Mutating a minibinder against a Hyphomicrobiales glyoxalase

The starting design is a helical minibinder of 65 residues that lies across several strands and neighboring loops of its target, a glyoxalase from Hyphomicrobiales. Nothing here is measured in a lab: the structures and all effects on binding are a model's predictions.

Target sequence: MIGYTSLGTADLSRAESFYDALLAEFGAKQVMHMDDFIVWAVENGGAAFSIHVPENGKEYSVGNGVMIALAASDQTQVNLVHEKALKLGGVDEGKPGFRAEAFYAAYFRDLDGNKLNVHCMVS

Starting binder: SRRRRNMINLAETVVRIGFDRRMSTETIVEQALKALKTLGLDKELGASDDADKKAVLRRFVKERQ

In silico complex, binder last:
């Protein structure tokens, strides 16, 4: 259903360093790298994740109400991804924990203020 | 096969991004082959060398224009 997502950045190389390290926890690799955008993907499919410098020539600003939800395999991966995001300079937006009976999630912002979660379903 | 489905999905993603970014057909083909090689999925194109793989990808791109 979703082919790829793209979030903006004011500093492509800084975002590259953040997402290279963060998305390595999912086994993702850079599959495209251009002057103004980068794309990561995993071998086993799913939507690709990308970061871009805004095309319209305006300074980047975070979209109010936008969030990208990263699907993890288990609670351990949720915890590790959240911890790594904060270690890389991201902002804590919600520590790992259950938000619903089977929904375990953690929330953070990247260095550009983009909001993300990392979550898993627990049976 | 799962790997062939993964190859098609990645190629499709590169094509969509290429169209969104207004890349030429040849740039999209080059980027798709590079992306597939990065994830070890280029072998699923059913061709043995890069020229033939690019020909497969060129048809793939043209079918989606």
């Amino acid at each position: 259903m979703i082919g790829y997502t793209s979030l903006g950045t004011a500093d492509l190389s800084r975002a590259e360093s953040f997402y290279d390290a963060l998305l390595a926890e999912f086994g993702a690799k850079q599959v495209m790298h251009m002057d103004d955008f980068i794309v990561w993907a995993v071998e086993n499919g799913g939507a690709a994740f990308s970061i871009h410098v805004p095309e319209n020539g305006k300074e980047y600003s975070v979209g109010n109400g936008v969030m990208i939800a990263l699907a993890a395999s288990d609670q351990t991966q949720v915890n590790l991804v959240h911890e790594k995001a904060l270690k890389l300079g991201g902002v804590d937006e919600g520590k790992p924990g259950f938000r619903a009976e089977a929904f375990y999630a953690a929330y953070f912002r990247d260095l550009d203020g983009n909001k993300l979660n990392v979550h898993c379903m627990v049976s | 096969s799962r790997r062939r489905r993964n190859m098609i999905n990645l190629a499709e993603t590169v094509v969509r991004i290429g169209f969104d970014r207004r890349m030429s057909t040849e740039t999209i083909v080059e980027q798709a082959l590079k992306a597939l090689k990065t994830l070890g999925l280029d072998k699923e194109l059913g061709a043995s060398d890069d020229a033939d793989k690019k020909a497969v990808l060129r048809r793939f791109v043209k079918e989606r224009q």

The binder's first two helices do most of the touching. From helix 1, I17 reaches into a hydrophobic patch made of the target's Y4, M32, F37 and V39, with the binder's T13, V14, M23 and Q31 gathered around the same patch. From helix 2, A35, T38 and L39 cover the area around the target's K29 and V31. Polar contacts lie on either side. The binder's D20 and R21 meet the target's Y4 and D36, while the binder's R3 and N6 meet the target loop carrying E43.

The first mutant is L39P. The original leucine, in helix 2, rests against the target's K29, V31, A41, V42 and E43. Predicted affinity falls relative to the starting design. Proline keeps no lasting contact with the target, and the binder's R3 loses its salt bridge to target E43, although the binder's L10 picks up target V31. Proline probably costs twice here, since it removes a reaching hydrophobic side chain and lacks the backbone NH that a helix uses for hydrogen bonding.

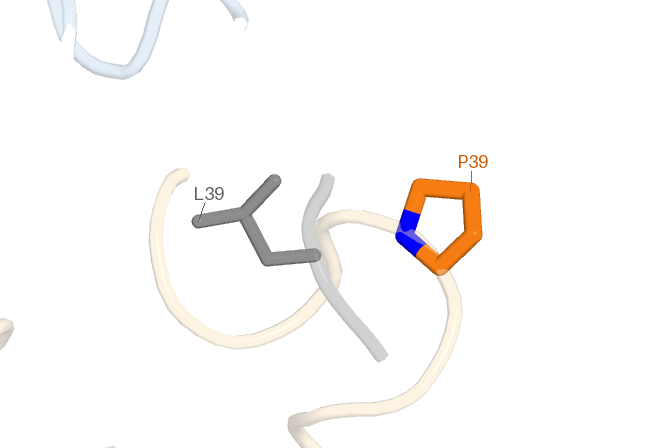
L39P, with the old binder laid onto the new pose, the old side chain gray and the new one orange; target residues, blue in close-ups, are too distant to be drawn here. These views use one predicted model apiece and draw its polar contacts as dashes; only those that persist from model to model count as bonds in the text.

A35R replaces a helix 2 alanine that sits against the target's V31. Predicted affinity falls sharply, and the model cannot place the binder with any confidence. That leaves no new contacts to interpret, but a long, charged side chain plausibly has no room where a methyl group met the target's strand.

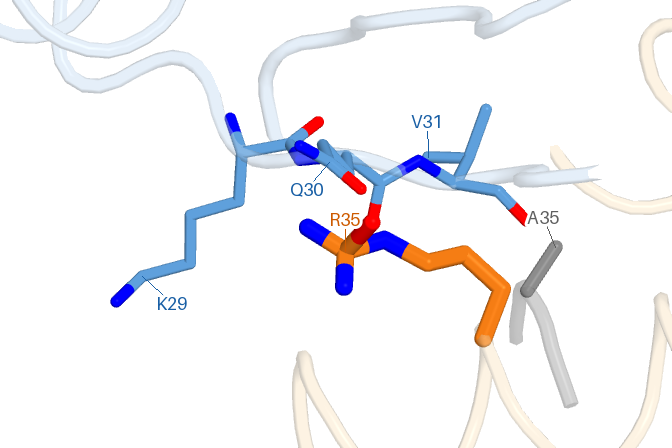
A35R, shown with the target's K29, Q30 and V31.

In helix 1, N6R changes an asparagine that hydrogen bonds to the backbone of the target's E43 and touches both E43 and N44. Predicted affinity is about the same, so the starting design stays. Arginine keeps only the contact with target N44, which suggests that the hydrogen bond contributes little. An exposed backbone group can often bond just as well with water.

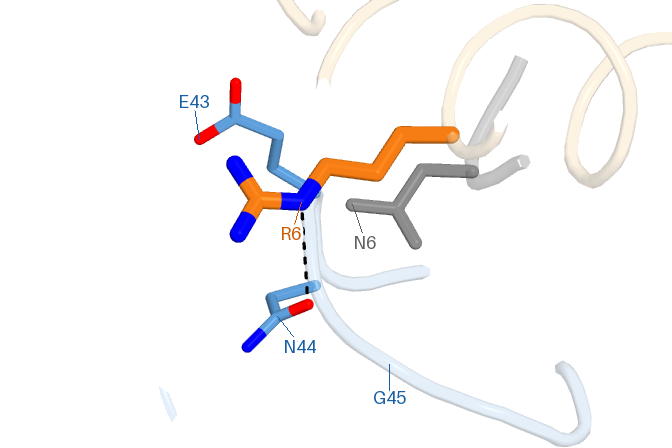
N6R beside the target's E43, N44 and G45.

Next comes I17N, at the helix 1 isoleucine that nestles among the target's Y4, M32, F37 and V39. The result is a large fall in predicted affinity. Asparagine still touches target Y4 and M32 but loses F37 and V39, while the binder's L10 gains target V31. The likely trouble is that an amide covers less of this greasy patch and must shed water without finding a hydrogen bond partner in return.

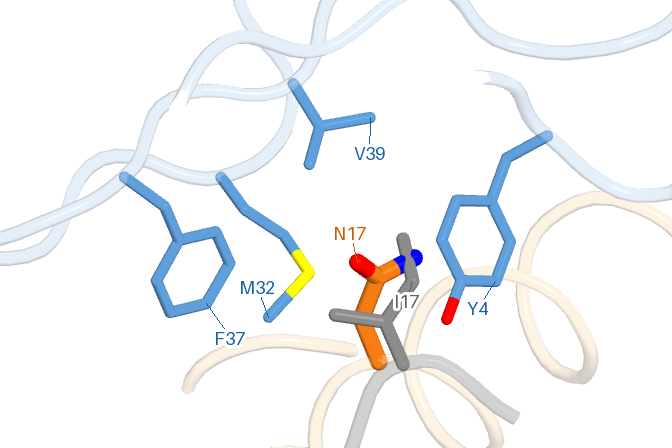
I17N among the target's Y4, M32, F37 and V39.

A35L puts leucine in place of the helix 2 alanine facing the target's V31. Predicted affinity falls a long way. Leucine still meets that valine, but over in helix 1 the binder's V14 loses contact with target M32. Because leucine is nonpolar like alanine, size is the probable cause: the extra bulk may prop the binder away from the strand.

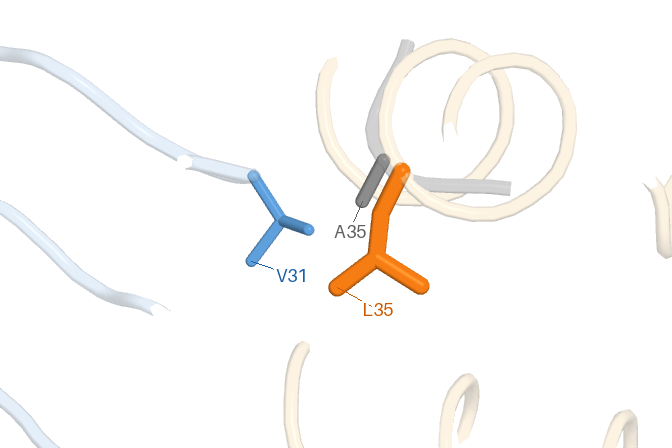
A35L next to the target's V31.

In helix 3, L41K swaps out a leucine that leans on the target's E43. There is no real change in predicted affinity, and the mutation is not kept. Lysine stays against E43 and adds a hydrogen bond to its backbone, but the binder's R3 and N6 lose their salt bridge and hydrogen bond to that same residue. The gain and the losses may roughly cancel.

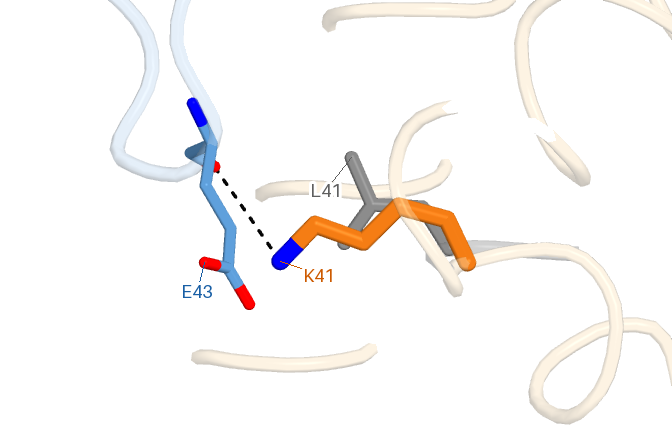
L41K with the target's E43.

R16G removes a helix 1 side chain that only grazes the target's G3 and Y4. Predicted affinity holds about level, and the starting design remains the best design so far. Glycine has no persistent contact with the target, so the arginine was apparently adding little to the interface.

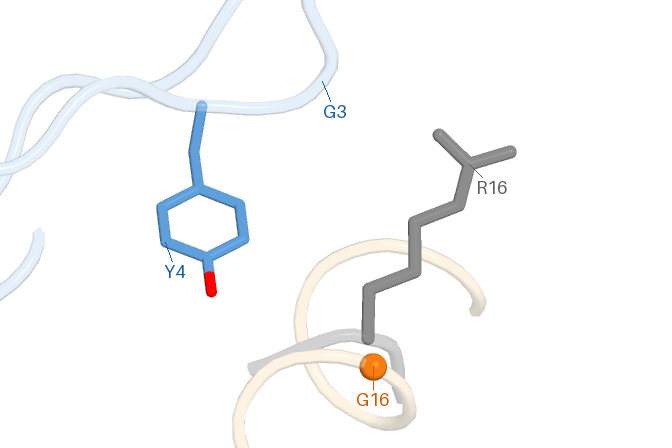
R16G near the target's G3 and Y4.

With A35E, the helix 2 alanine against the target's V31 becomes glutamate. Predicted affinity falls steeply, and no reliable binding pose emerges. Positive, nonpolar and negative replacements have now all fared badly here. What they share is being larger than alanine, which again points to a shortage of space.

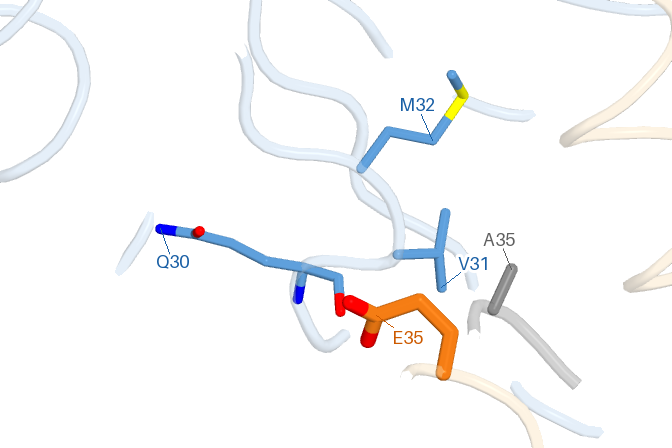
A35E alongside the target's Q30, V31 and M32.

L39I tries an isomer of the helix 2 leucine that contacts the target's K29, V31, A41, V42 and E43. This leaves predicted affinity essentially unchanged, and leucine stays. Isoleucine holds on to target V31, V42 and E43 while giving up K29 and A41. A hydrophobic side chain of the same size seems to serve about as well, even with different branching.

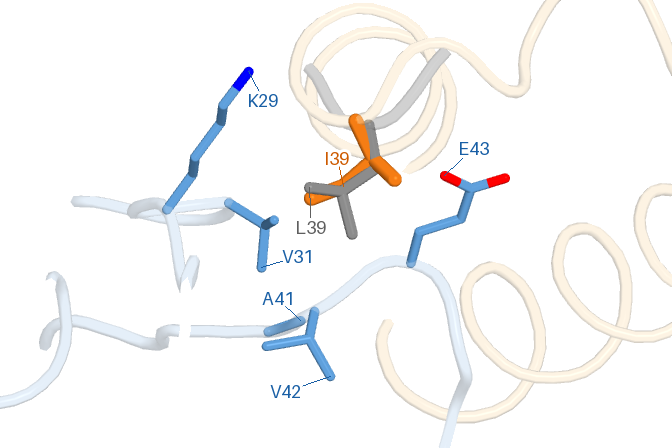
L39I with the target's K29, V31, A41, V42 and E43.

L39E puts glutamate in place of that same leucine, which spans from the target's K29 and V31 across to E43. Here predicted affinity falls. Glutamate touches only target E43, forming a hydrogen bond to its backbone but also bringing two negative charges close together. The binder's L10 again gains target V31. Repulsion and the loss of hydrophobic contact probably outweigh the new bond.

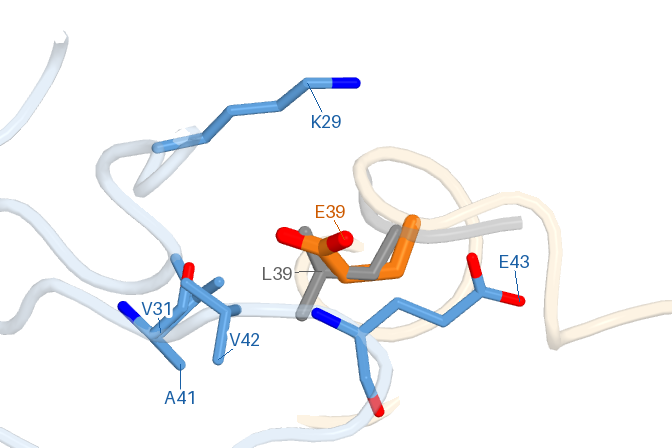
L39E, shown with the target's K29, V31, A41, V42 and E43.

L39F puts an aromatic ring where the leucine meets the target's K29, V31, A41, V42 and E43. Predicted affinity rises, making this the best design so far, and the mutants that follow carry F39. Phenylalanine lies against target K29, A41, V42 and E43, and the binder's L10 takes over the contact with target V31. That L10 contact also appeared in mutants that did worse, so it is unlikely to explain the gain alone. More plausibly, the broad nonpolar ring covers this surface better than leucine or isoleucine does.

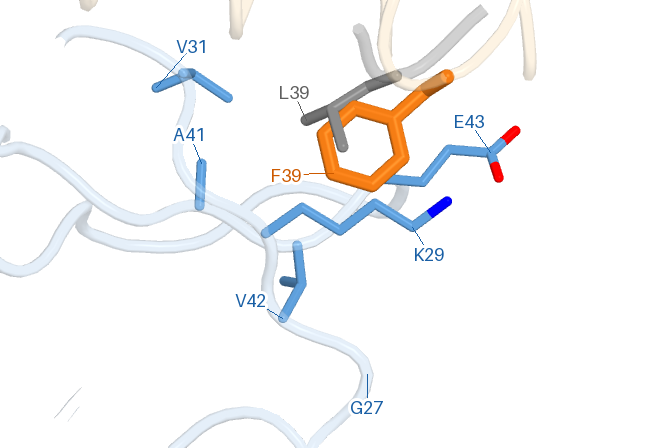
L39F with the target's G27, K29, V31, A41, V42 and E43.

On this background, L41V shortens the helix 3 leucine that rests on the target's E43. Predicted affinity falls. Valine only brushes E43, the binder's N6 loses target N44, and the binder's R21 loses its salt bridge to target D36. New contacts form from binder Q31 to target M34 and from binder F39 to target V31. These scattered changes suggest a small shift of the whole binder. Since lysine was tolerated here before L39F was added, reach may matter more than hydrophobicity.

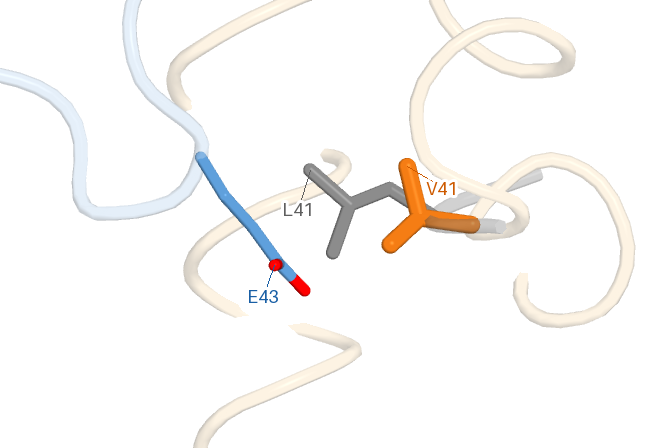
L41V beside the target's E43.

D20E lengthens a helix 1 aspartate that hydrogen bonds to the target's Y4. Predicted affinity stays close to that of the best design so far, which keeps its aspartate. Glutamate makes the same hydrogen bond, so the tyrosine can apparently be reached by a carboxylate at either length.

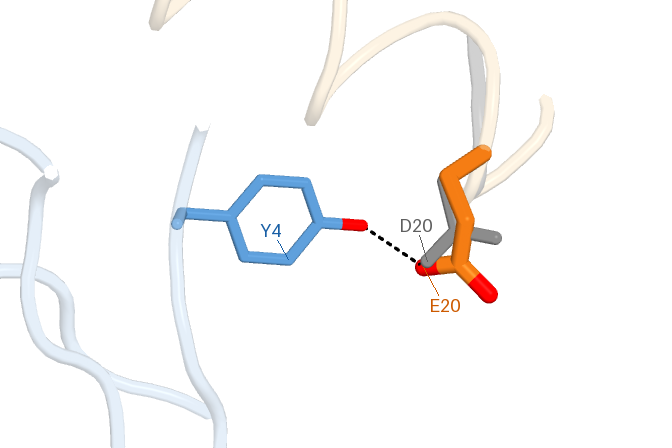
D20E and the target's Y4.

One position along, R21K replaces an arginine that forms a salt bridge with the target's D36 and lies against its F37. The swap makes little difference to predicted affinity and is not carried forward. Lysine keeps the contact with F37 but not the salt bridge. That bridge may be worth little, as is common for charge pairs open to water.

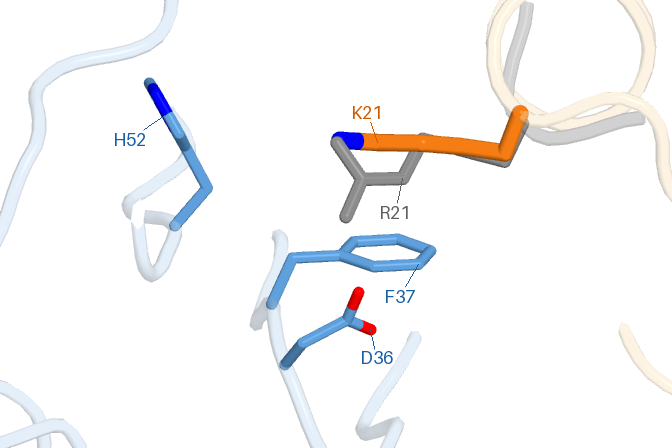
R21K near the target's D36, F37 and H52.

V14W puts tryptophan at a helix 1 valine that touches the target's M32. A steep fall in predicted affinity follows, and the binder's placement becomes too uncertain to read contacts from. Position 14 is about a helical turn from the binder's I17, and the likeliest explanation is that such a large ring cannot fit into this closely fitted part of the interface.

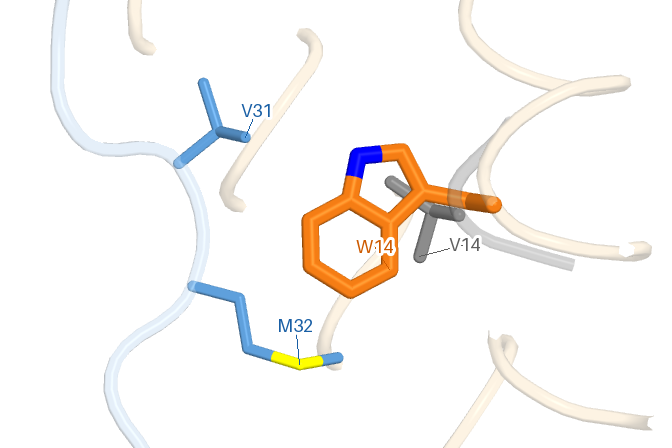
V14W with the target's V31 and M32.

L10F changes the helix 1 leucine that contacts the target's V31 in the best design so far. Predicted affinity falls heavily. Phenylalanine keeps target V31 and also reaches A41, while the binder's N6 no longer rests against target E43. The contacts alone don't explain so large a loss. One possibility is crowding, since the binder's F39 already occupies the surface at target A41.

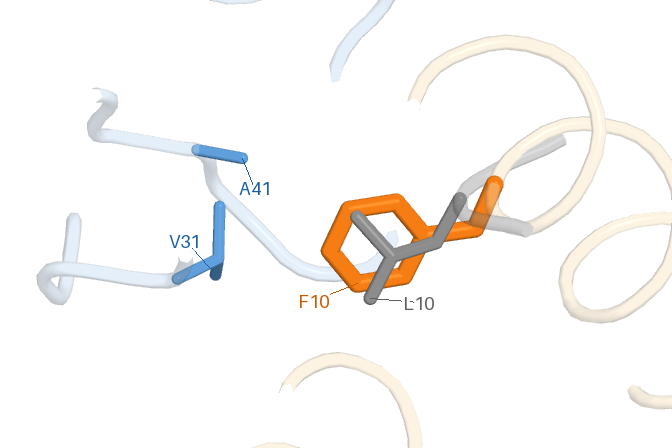
L10F next to the target's V31 and A41.

A35E now comes up with F39 in place, again replacing the helix 2 alanine that faces the target's V31. Once more, predicted affinity falls sharply. This time there is a pose to inspect: glutamate touches target V31, as does the binder's F39, and the binder's loop residue M23 loses target F37. This fits the idea that a larger residue at position 35 disturbs how the binder sits, perhaps with an added cost for pressing a charge against a nonpolar side chain.

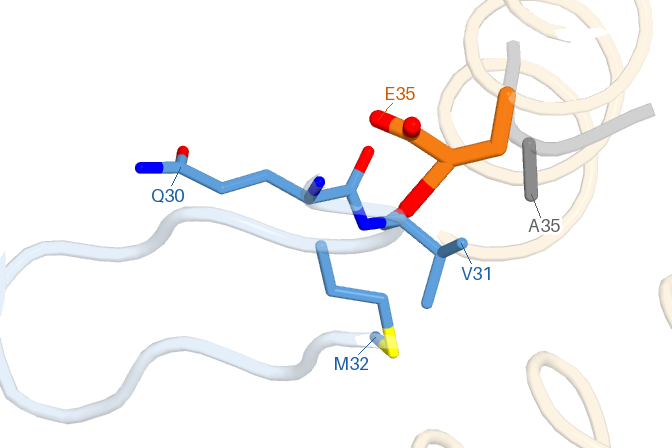
A35E in the F39 binder, with the target's Q30, V31 and M32.

N6Y substitutes tyrosine for the helix 1 asparagine that touches the target's E43 and N44 and hydrogen bonds to the E43 backbone. Predicted affinity hardly moves, so asparagine stays. Tyrosine touches both target residues without making the hydrogen bond. As with N6R, the bond looks dispensable, and the position seems to have room for quite different side chains.

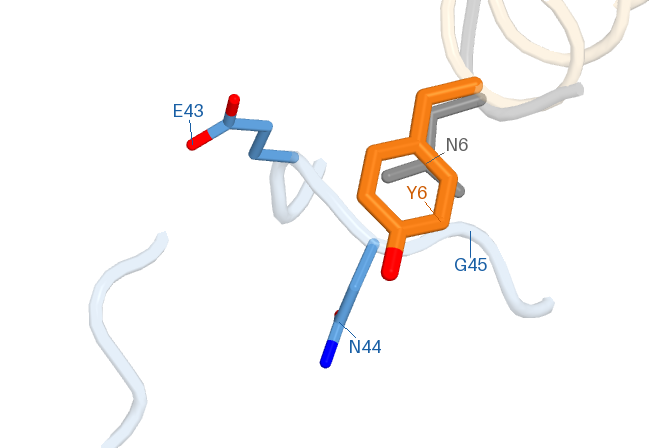
N6Y alongside the target's E43, N44 and G45.

In helix 2, T38V changes a threonine that lies against the target's K29. Predicted affinity rises, and the mutation is kept. Valine touches the same lysine, so the contacts don't reveal why. It has nearly the shape of threonine, with a methyl in place of the hydroxyl, and may be a better match for the hydrocarbon stretch of the lysine side chain.

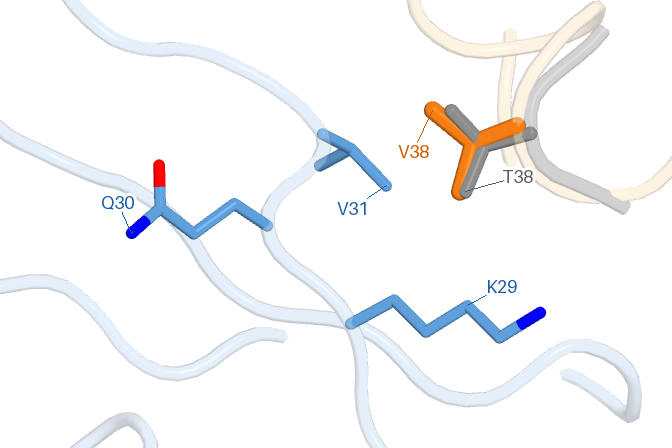
T38V with the target's K29, Q30 and V31.

The best design overall is T38V+L39F, which has a higher predicted affinity than the starting design and a confidently modelled interface.

Final binder: SRRRRNMINLAETVVRIGFDRRMSTETIVEQALKALKVFGLDKELGASDDADKKAVLRRFVKERQ

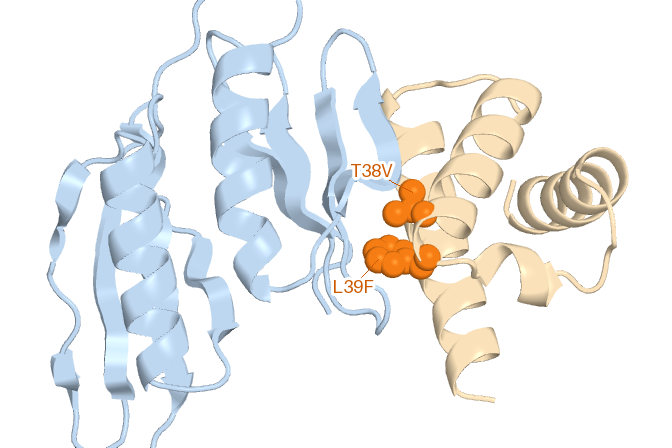
The whole final complex, with the target pale blue, the binder pale orange and the side chains of T38V+L39F as orange spheres.

Against this target, the predictions favor a close hydrophobic fit over the strands. The binder's I17 covers the target's Y4, M32, F37 and V39, and making it asparagine is very costly. The binder's M23 and Q31 also touch target M32, though neither is tested here. Both predicted gains come in helix 2, beside the target's K29: valine is favored over threonine at binder position 38, and position 39 does best with a large nonpolar side chain, with phenylalanine ahead of leucine and isoleucine. Proline and glutamate are choices to avoid at 39, the latter putting a negative charge next to target E43.

Added bulk is not favored everywhere. Over the target's V31 and M32, the predictions favor keeping alanine at binder position 35, valine at 14 and leucine at 10, as every larger replacement tried brings a large fall in predicted affinity. The edges are more forgiving. Binder positions 6, 16, 20 and 21 accept the mutations tried, sometimes even at the price of a hydrogen bond or salt bridge, while position 41 appears to prefer a side chain longer than valine. Overall, the predictions favor a binder that stays compact over the target's V31 and M32, keeps the patch around F37 and V39 covered with a hydrophobic side chain, and presents a broad nonpolar face to the surface between K29 and E43.